Mutating an antibody against a Trm112p-like protein

The target is a Trm112p-like protein from Bacteroidota.

Target sequence: MRMETIAKLCCPFDKEELDLTILSQDLSGNVLEGILHCKTCKRIYPIIKGIPIMSPDEYREKKYEQPMLDAFAERGKLLVRSK

Starting antibody Fv, numbered sequentially along each chain: VH: EVQLVESGGGLVQPGGSLRLSCAASGFLFSAKYMNWVRQAPGKGLEWVGEIRGKGRSYTTHYAESVKGRFTISRDDSKNSLYLQMNSLKTEDTAVYYCARRKRIIVLPPGGNHYYVPWGQGTTVTVSS VL: DIVMTQTPLSLSVTPGQPASISCKSSQSLDELLPFSYLNWVLQKPGQSPQRLIYELLSQLSGVPDRFSGSGSGTDFTLKISRVEAEDVGVYYCMQSYDYYTFGQGTKLEIK

This is the structural model for those sequences.
Amino acid sequence: MRMETIAKLCCPFDKEELDLTILSQDLSGNVLEGILHCKTCKRIYPIIKGIPIMSPDEYREKKYEQPMLDAFAERGKLLVRSK
Amino acid sequence: EVQLVESGGGLVQPGGSLRLSCAASGFLFSAKYMNWVRQAPGKGLEWVGEIRGKGRSYTTHYAESVKGRFTISRDDSKNSLYLQMNSLKTEDTAVYYCARRKRIIVLPPGGNHYYVPWGQGTTVTVSS
Amino acid sequence: DIVMTQTPLSLSVTPGQPASISCKSSQSLDELLPFSYLNWVLQKPGQSPQRLIYELLSQLSGVPDRFSGSGSGTDFTLKISRVEAEDVGVYYCMQSYDYYTFGQGTKLEIK
């Protein structure tokens, strides 16, 4: 997903500005993996293969999303620690 | 590419009013929360207030030191942020900066990092 | 309001020696580990403020590797591994969890 497109996204629940953590990009700077986070409602929207998973709560399956979010958090710790 | 340019500062007497402007470019202004920050001569940085975007009905929040005297507004069609300052006090003498709330973190080394420089600010002097 | 408390308020360092600045917040700034809503801002003499450390990441574009941020919860530290003459200025911690608030600033000087 292009950075310009991501910059237009807001929280689908409360319309707050989203925080972005980029885990990987392609050579053109498109975000392939990342985390969008609403600090007001605390919802987390992963970006997987360039697609943000921003479905309403009733279509979200935390059972399948939580392991992926845990893996992203662990990758973030490793990258920050190595600095 | 991203620029924030403050203007409208000047000399004013205590009890007077002044309106500051901030011109924004290089980003989608309407989608971003905007802030005012000030620095009195020889003092530290002090947050003044924030205005939210259209999706949050342009709600504002202010530091206690300026509540009831200062009003933040914006005009998204002009990419402009404003600070209306009323009942000015000598304590309001400062350089005033506008700032964008930006929340982009890049973890891989060598990735594009987003840095929003602060402008040079606009100076307000409240003096009898 | 979240109160930020910096120590020390003034620091005089021999060039080449390390420096450390502490920042404490009145409530947790953690949200999504390993990231906290704590930033470090440097204002060099006669210049506008600039952000050094964005939410505990040790590096923004153009920030020297000798600067590093650490901490979590309410306790945070900025370290400079080897202070250089260009590092003089006032260092502020800034929370961005709930609006902004700044610490009092730490003036870094060279002996």

All structures and binding effects here are computed predictions, not measurements.

Problem 1. Heavy-chain R103 forms a salt bridge with target D19, pairs backbones with target L20 and lies near the like-charged target K39. Does the antibody bind better with R103G?

Solution. No, predicted binding is worse, and the starting antibody remains the working design. No reliable pose emerges, perhaps because glycine makes the CDR-H3 loop too flexible.

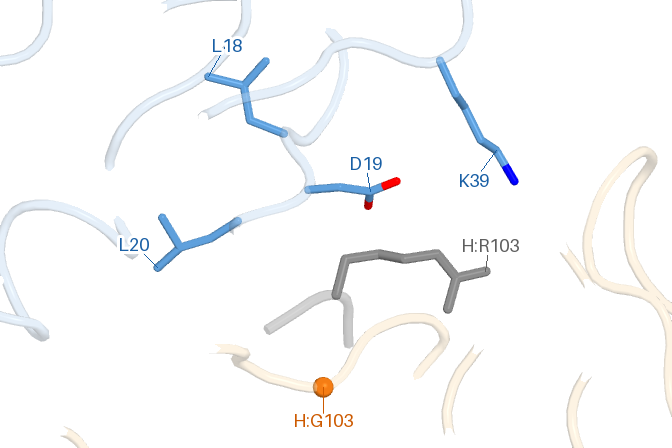
Heavy-chain R103G, overlaid near target L18, D19, L20 and K39, with the old residue gray, the new orange and the target's blue. These views use one predicted model apiece and draw its polar contacts as dashes; the text counts only contacts that most of the models share.

Problem 2. Imagine combining heavy-chain R103N with light-chain E31Y and L33F. R103 bridges to target D19, E31 bonds with target H37 and K42, and L33 grazes target A73. How would affinity compare?

Solution. Predicted affinity is higher, and all three mutations are kept. N103 retains the backbone pairing and adds a hydrogen bond to the backbone of target L18. Y31 hydrogen-bonds to target T21, and F33 meets target K77. No single mutation can take the credit, but the arginine's salt bridge appears dispensable.

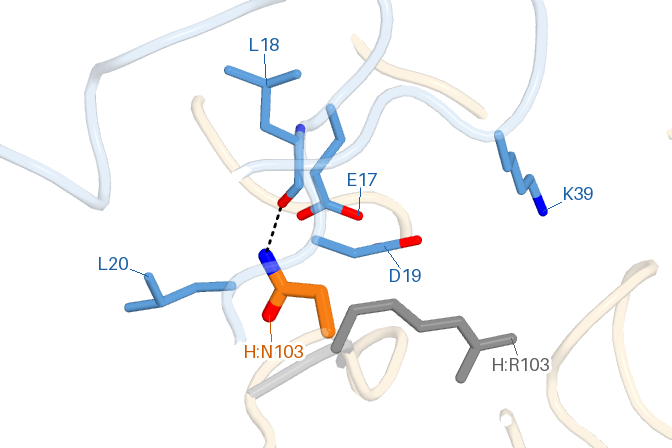
Heavy-chain R103N with target E17, L18, D19, L20 and K39.

Problem 3. Light-chain L57, in CDR-L2, rests against target V80. Does L57Q affect binding?

Solution. It seems to: modelled binding improves, and Q57 joins the working design. Glutamine still touches V80, while light-chain Y97 shifts its hydrogen bonding from target K42 to K39. These contacts do not clearly explain the gain.

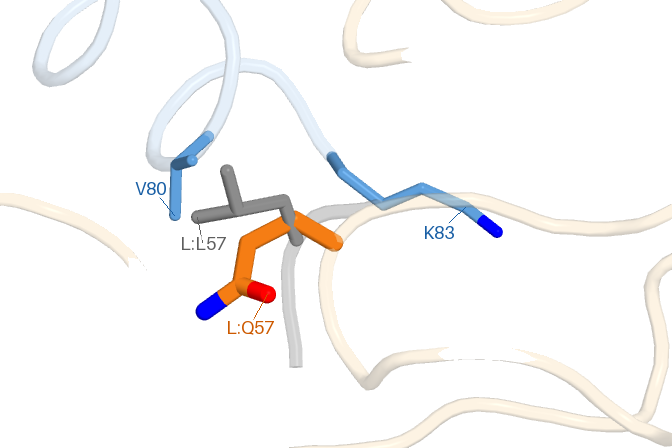
Light-chain L57Q with target V80 and K83.

Problem 4. Heavy-chain Y33 hydrogen-bonds to target E16 and E17, heavy-chain P108 touches target L23, and light-chain Y31 leans on target H37. Could heavy-chain Y33R and P108V, with light-chain Y31E, cost some grip?

Solution. Yes, the predicted grip loosens, so none is kept. R33 and E31 form salt bridges with target E16 and K42 respectively, and V108 spans target I22 to S24. Losing the tyrosines' contacts may outweigh these additions, though the effects cannot be separated.

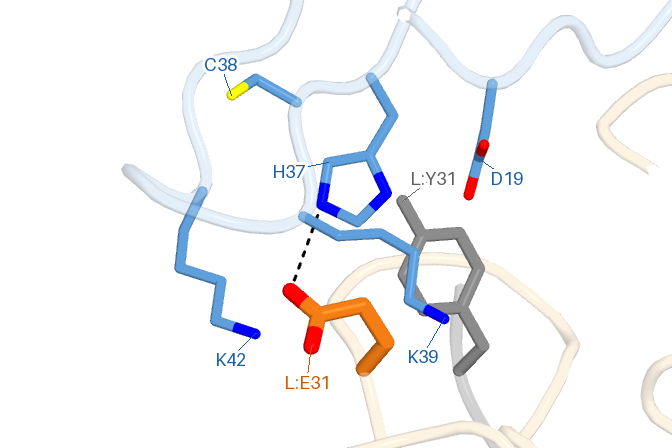
Light-chain Y31E with target D19, H37, K39 and K42.

Problem 5. Light-chain L32, in CDR-L1, sits against target I44. Does L32F improve binding, or is it a liability?

Solution. Neither; it is predicted to be neutral, and L32 stays. Phenylalanine also reaches target I35, L69 and A73, so this hydrophobic patch seems to accept extra bulk without rewarding it.

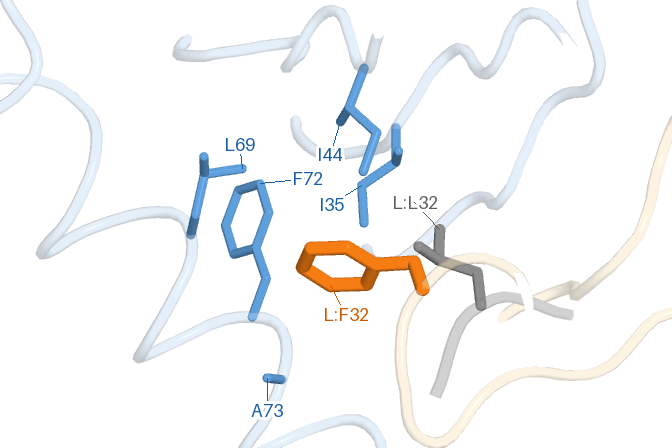
Light-chain L32F with target I35, I44, L69, F72 and A73.

Problem 6. Heavy-chain L107 contacts target T21, I22 and L79, heavy-chain Y114 touches target M3, and light-chain F35 touches target T21. With L107F, Y114W and F35V together, is binding tightened or loosened?

Solution. Seemingly neither, by prediction, and the working design stands. F107 and W114 make no lasting contact, and V35 only brushes target V80. Light-chain F33 gains packing against target I35 and A73, which may compensate.

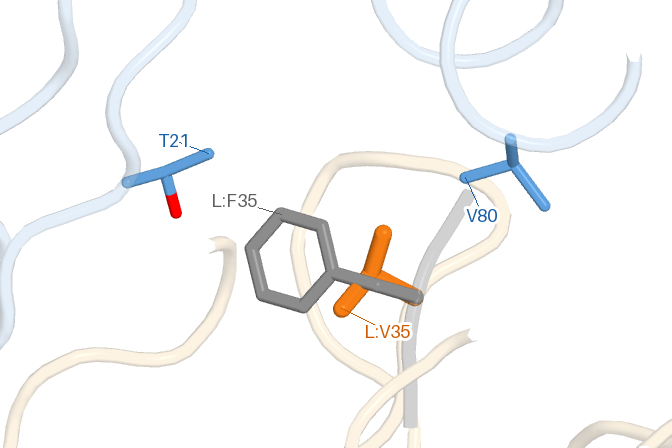
Light-chain F35V with target T21 and V80.

Problem 7. Heavy-chain A31, in CDR-H1, lies just within reach of target A7 and E17. Does the antibody bind better with A31N?

Solution. No, computed binding is about the same, so A31 stays. N31 and heavy-chain K32 both hydrogen-bond to the backbone of target A7, but K32 loses its salt bridge to target E17. Gains and losses may cancel.

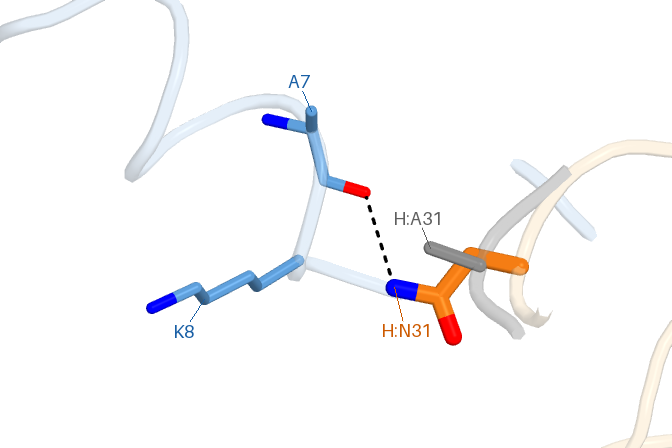
Heavy-chain A31N with target A7 and K8.

Problem 8. Light-chain Q57 touches target V80. Imagine the working design with only Q57P added. How would affinity compare?

Solution. Expected affinity is roughly unchanged, and Q57 stays. Proline touches V80 just as glutamine and leucine do, so that contact alone cannot explain the preferences here.

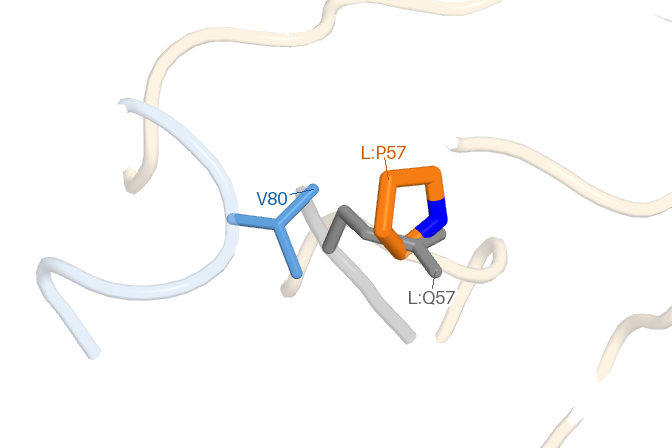
Light-chain Q57P with target V80.

Problem 9. Heavy-chain R101 forms salt bridges with target E17 and D19. Light-chain P34 lies against target G76 and K77, and light-chain F35 against target T21. Do R101Y, P34K and F35N together affect binding?

Solution. They seem to: predicted binding weakens, and all are dropped. Y101 only skims target E17, while K34 and N35 hold no stable contact. Lost charge pairing, lost packing or both could be responsible, even though heavy-chain R100 picks up a bridge to E17.

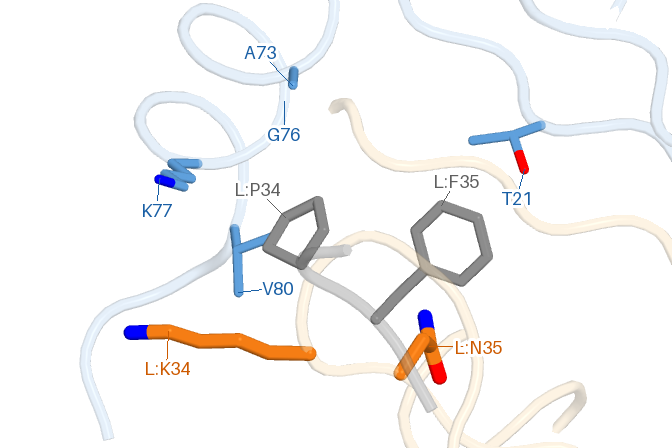
Light-chain P34K and F35N with target T21, A73, G76, K77 and V80.

Problem 10. Light-chain Y31 leans on target H37. Could Y31D cost the antibody some grip?

Solution. No, the modelled grip tightens, and D31 is carried forward. Aspartate hydrogen-bonds to H37, and nearby packing rearranges, with heavy-chain L107 and P109 reaching target G76 and K83 respectively. A short side chain may let the loops settle better. Glutamate also bonds to H37 in trial 4, but its effect there is mixed with two other mutations.

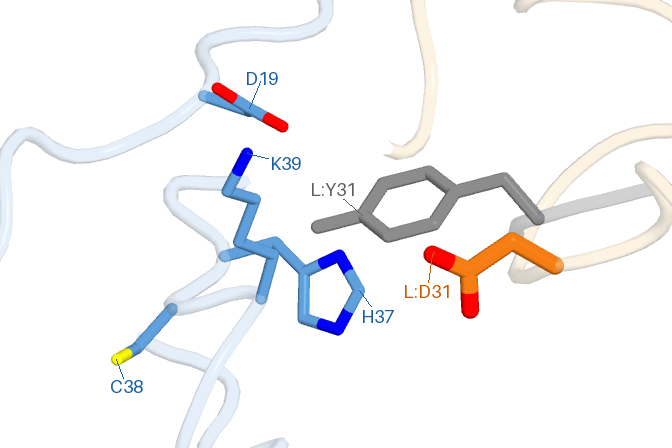
Light-chain Y31D with target D19, H37, C38 and K39.

Problem 11. Heavy-chain I105 pairs its backbone with L20 and I22 on a target strand. Does I105W improve binding, or is it a liability?

Solution. It improves predicted binding and enters the working design. Tryptophan preserves the pairing and adds packing against target D19. Its broad ring probably helps brace CDR-H3 along the strand.

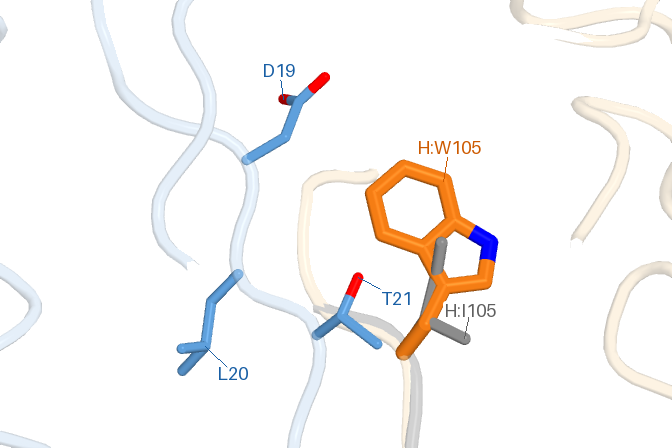
Heavy-chain I105W with target D19, L20 and T21.

Problem 12. Heavy-chain K32 now makes only glancing contact with target E17. With K32Y, is binding tightened or loosened?

Solution. Greatly loosened, by the look of the prediction, so K32 stays. Tyrosine finds no steady partner, the pose shifts, and neighbouring heavy-chain Y33 loses its hold on target E16. The lysine may help position its loop or complement this acidic stretch despite touching so little.

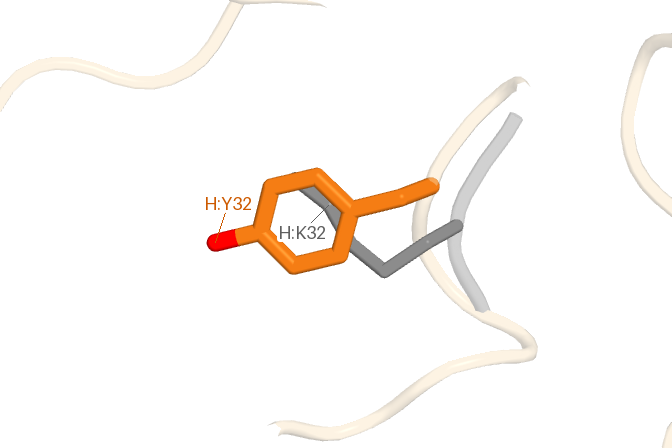
Heavy-chain K32Y with the two designs overlaid and no target residue near enough to draw.

Problem 13. Light-chain L32 still sits against target I44. Does the antibody bind better with L32D?

Solution. No, predicted binding is far worse, and L32 is retained. The variant cannot be placed with confidence. Since leucine and phenylalanine both serve, the likely cost is pressing a charge into a hydrophobic patch.

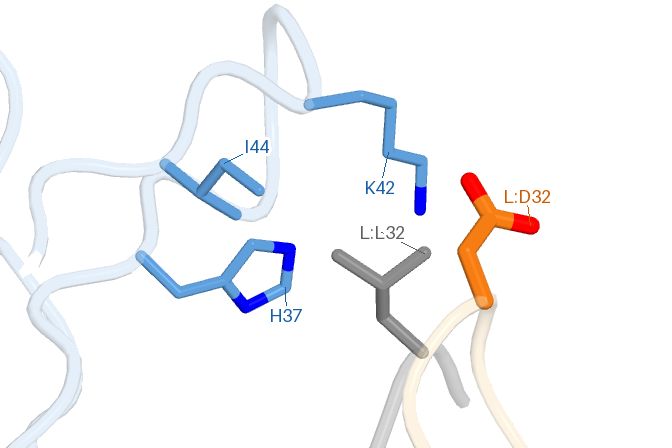
Light-chain L32D with target H37, K42 and I44.

Problem 14. Light-chain F35 rests on target T21. Imagine a version differing only by F35L. How would its affinity compare?

Solution. Computed affinity is comparable, and F35 stays. Leucine makes the same contact, suggesting that an aromatic ring is unnecessary here.

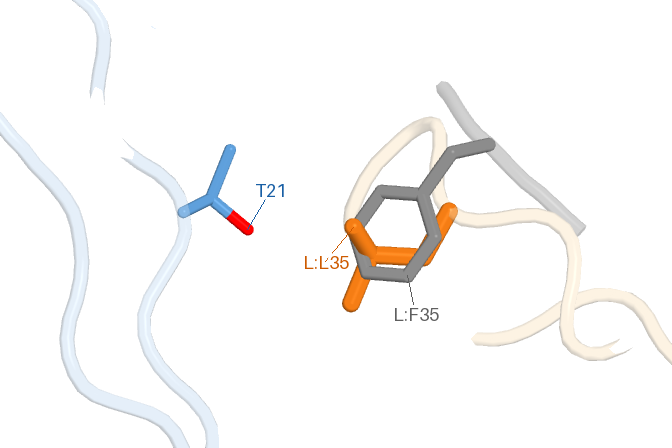
Light-chain F35L with target T21.

Problem 15. Heavy-chain W105 covers target D19 and pairs backbones with target L20 and I22. Does W105A affect binding?

Solution. It seems to: predicted binding weakens sharply, so W105 remains. No dependable pose is found. Alanine has the same backbone groups, which suggests that the pairing needs support from a substantial side chain.

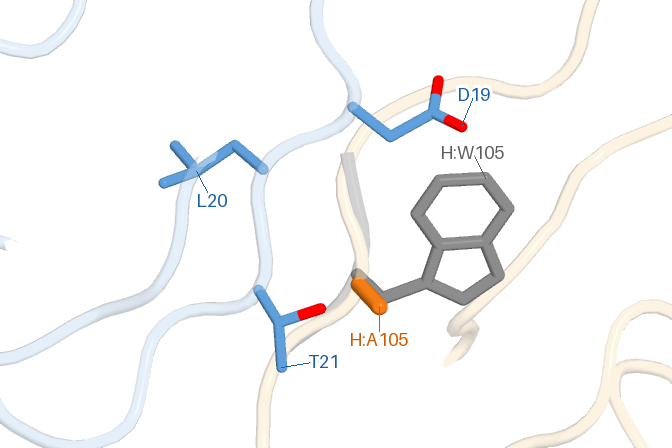
Heavy-chain W105A with target D19, L20 and T21.

Problem 16. Heavy-chain W105 lays its double ring against target D19. Could W105F, with a single ring, cost some grip?

Solution. Yes, the predicted grip loosens, and W105 is kept. Phenylalanine preserves the D19 contact and backbone pairing, but light-chain F33 trades target T21, I35 and F72 for K77. Tryptophan's size may support packing beyond its own contacts, consistent with its advantage over isoleucine and alanine.

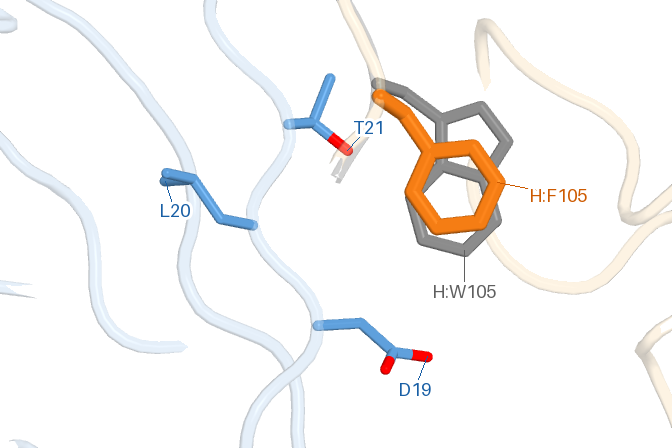
Heavy-chain W105F with target D19, L20 and T21.

The best design overall comes from trial 11 and carries heavy-chain R103N and I105W with light-chain E31D, L33F and L57Q. It is predicted to bind far better than the starting antibody, through a confidently modelled interface.

Final sequence: VH: EVQLVESGGGLVQPGGSLRLSCAASGFLFSAKYMNWVRQAPGKGLEWVGEIRGKGRSYTTHYAESVKGRFTISRDDSKNSLYLQMNSLKTEDTAVYYCARRKNIWVLPPGGNHYYVPWGQGTTVTVSS VL: DIVMTQTPLSLSVTPGQPASISCKSSQSLDDLFPFSYLNWVLQKPGQSPQRLIYELQSQLSGVPDRFSGSGSGTDFTLKISRVEAEDVGVYYCMQSYDYYTFGQGTKLEIK

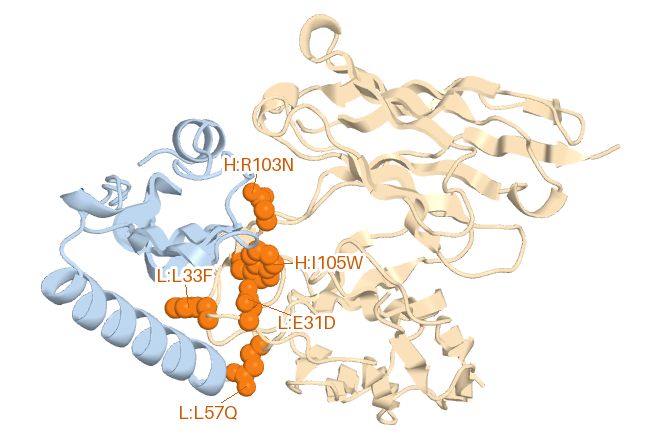
The final complex, with the target pale blue, the antibody pale orange and the mutated side chains as orange spheres.

Against this target, the predictions favor a CDR-H3 whose backbone pairs with target L20 and I22 through heavy-chain positions 103, 105 and 107. Tryptophan is the best residue tried at 105, and asparagine suits 103, though it is never tested alone. Heavy-chain Y33, R52, R56 and R101 supply hydrogen bonds and positive charge to the acidic target residues E16, E17 and D19.

On the light chain, the predictions favor aspartate over tyrosine at 31, glutamine or proline over leucine at 57, and hydrophobic side chains at 32 and 33, facing target I44, I35 and F72. Either phenylalanine or leucine serves at light-chain 35. They disfavor aspartate at light-chain 32 and, on the heavy chain, glycine at 103, a smaller residue at 105 and tyrosine at 32.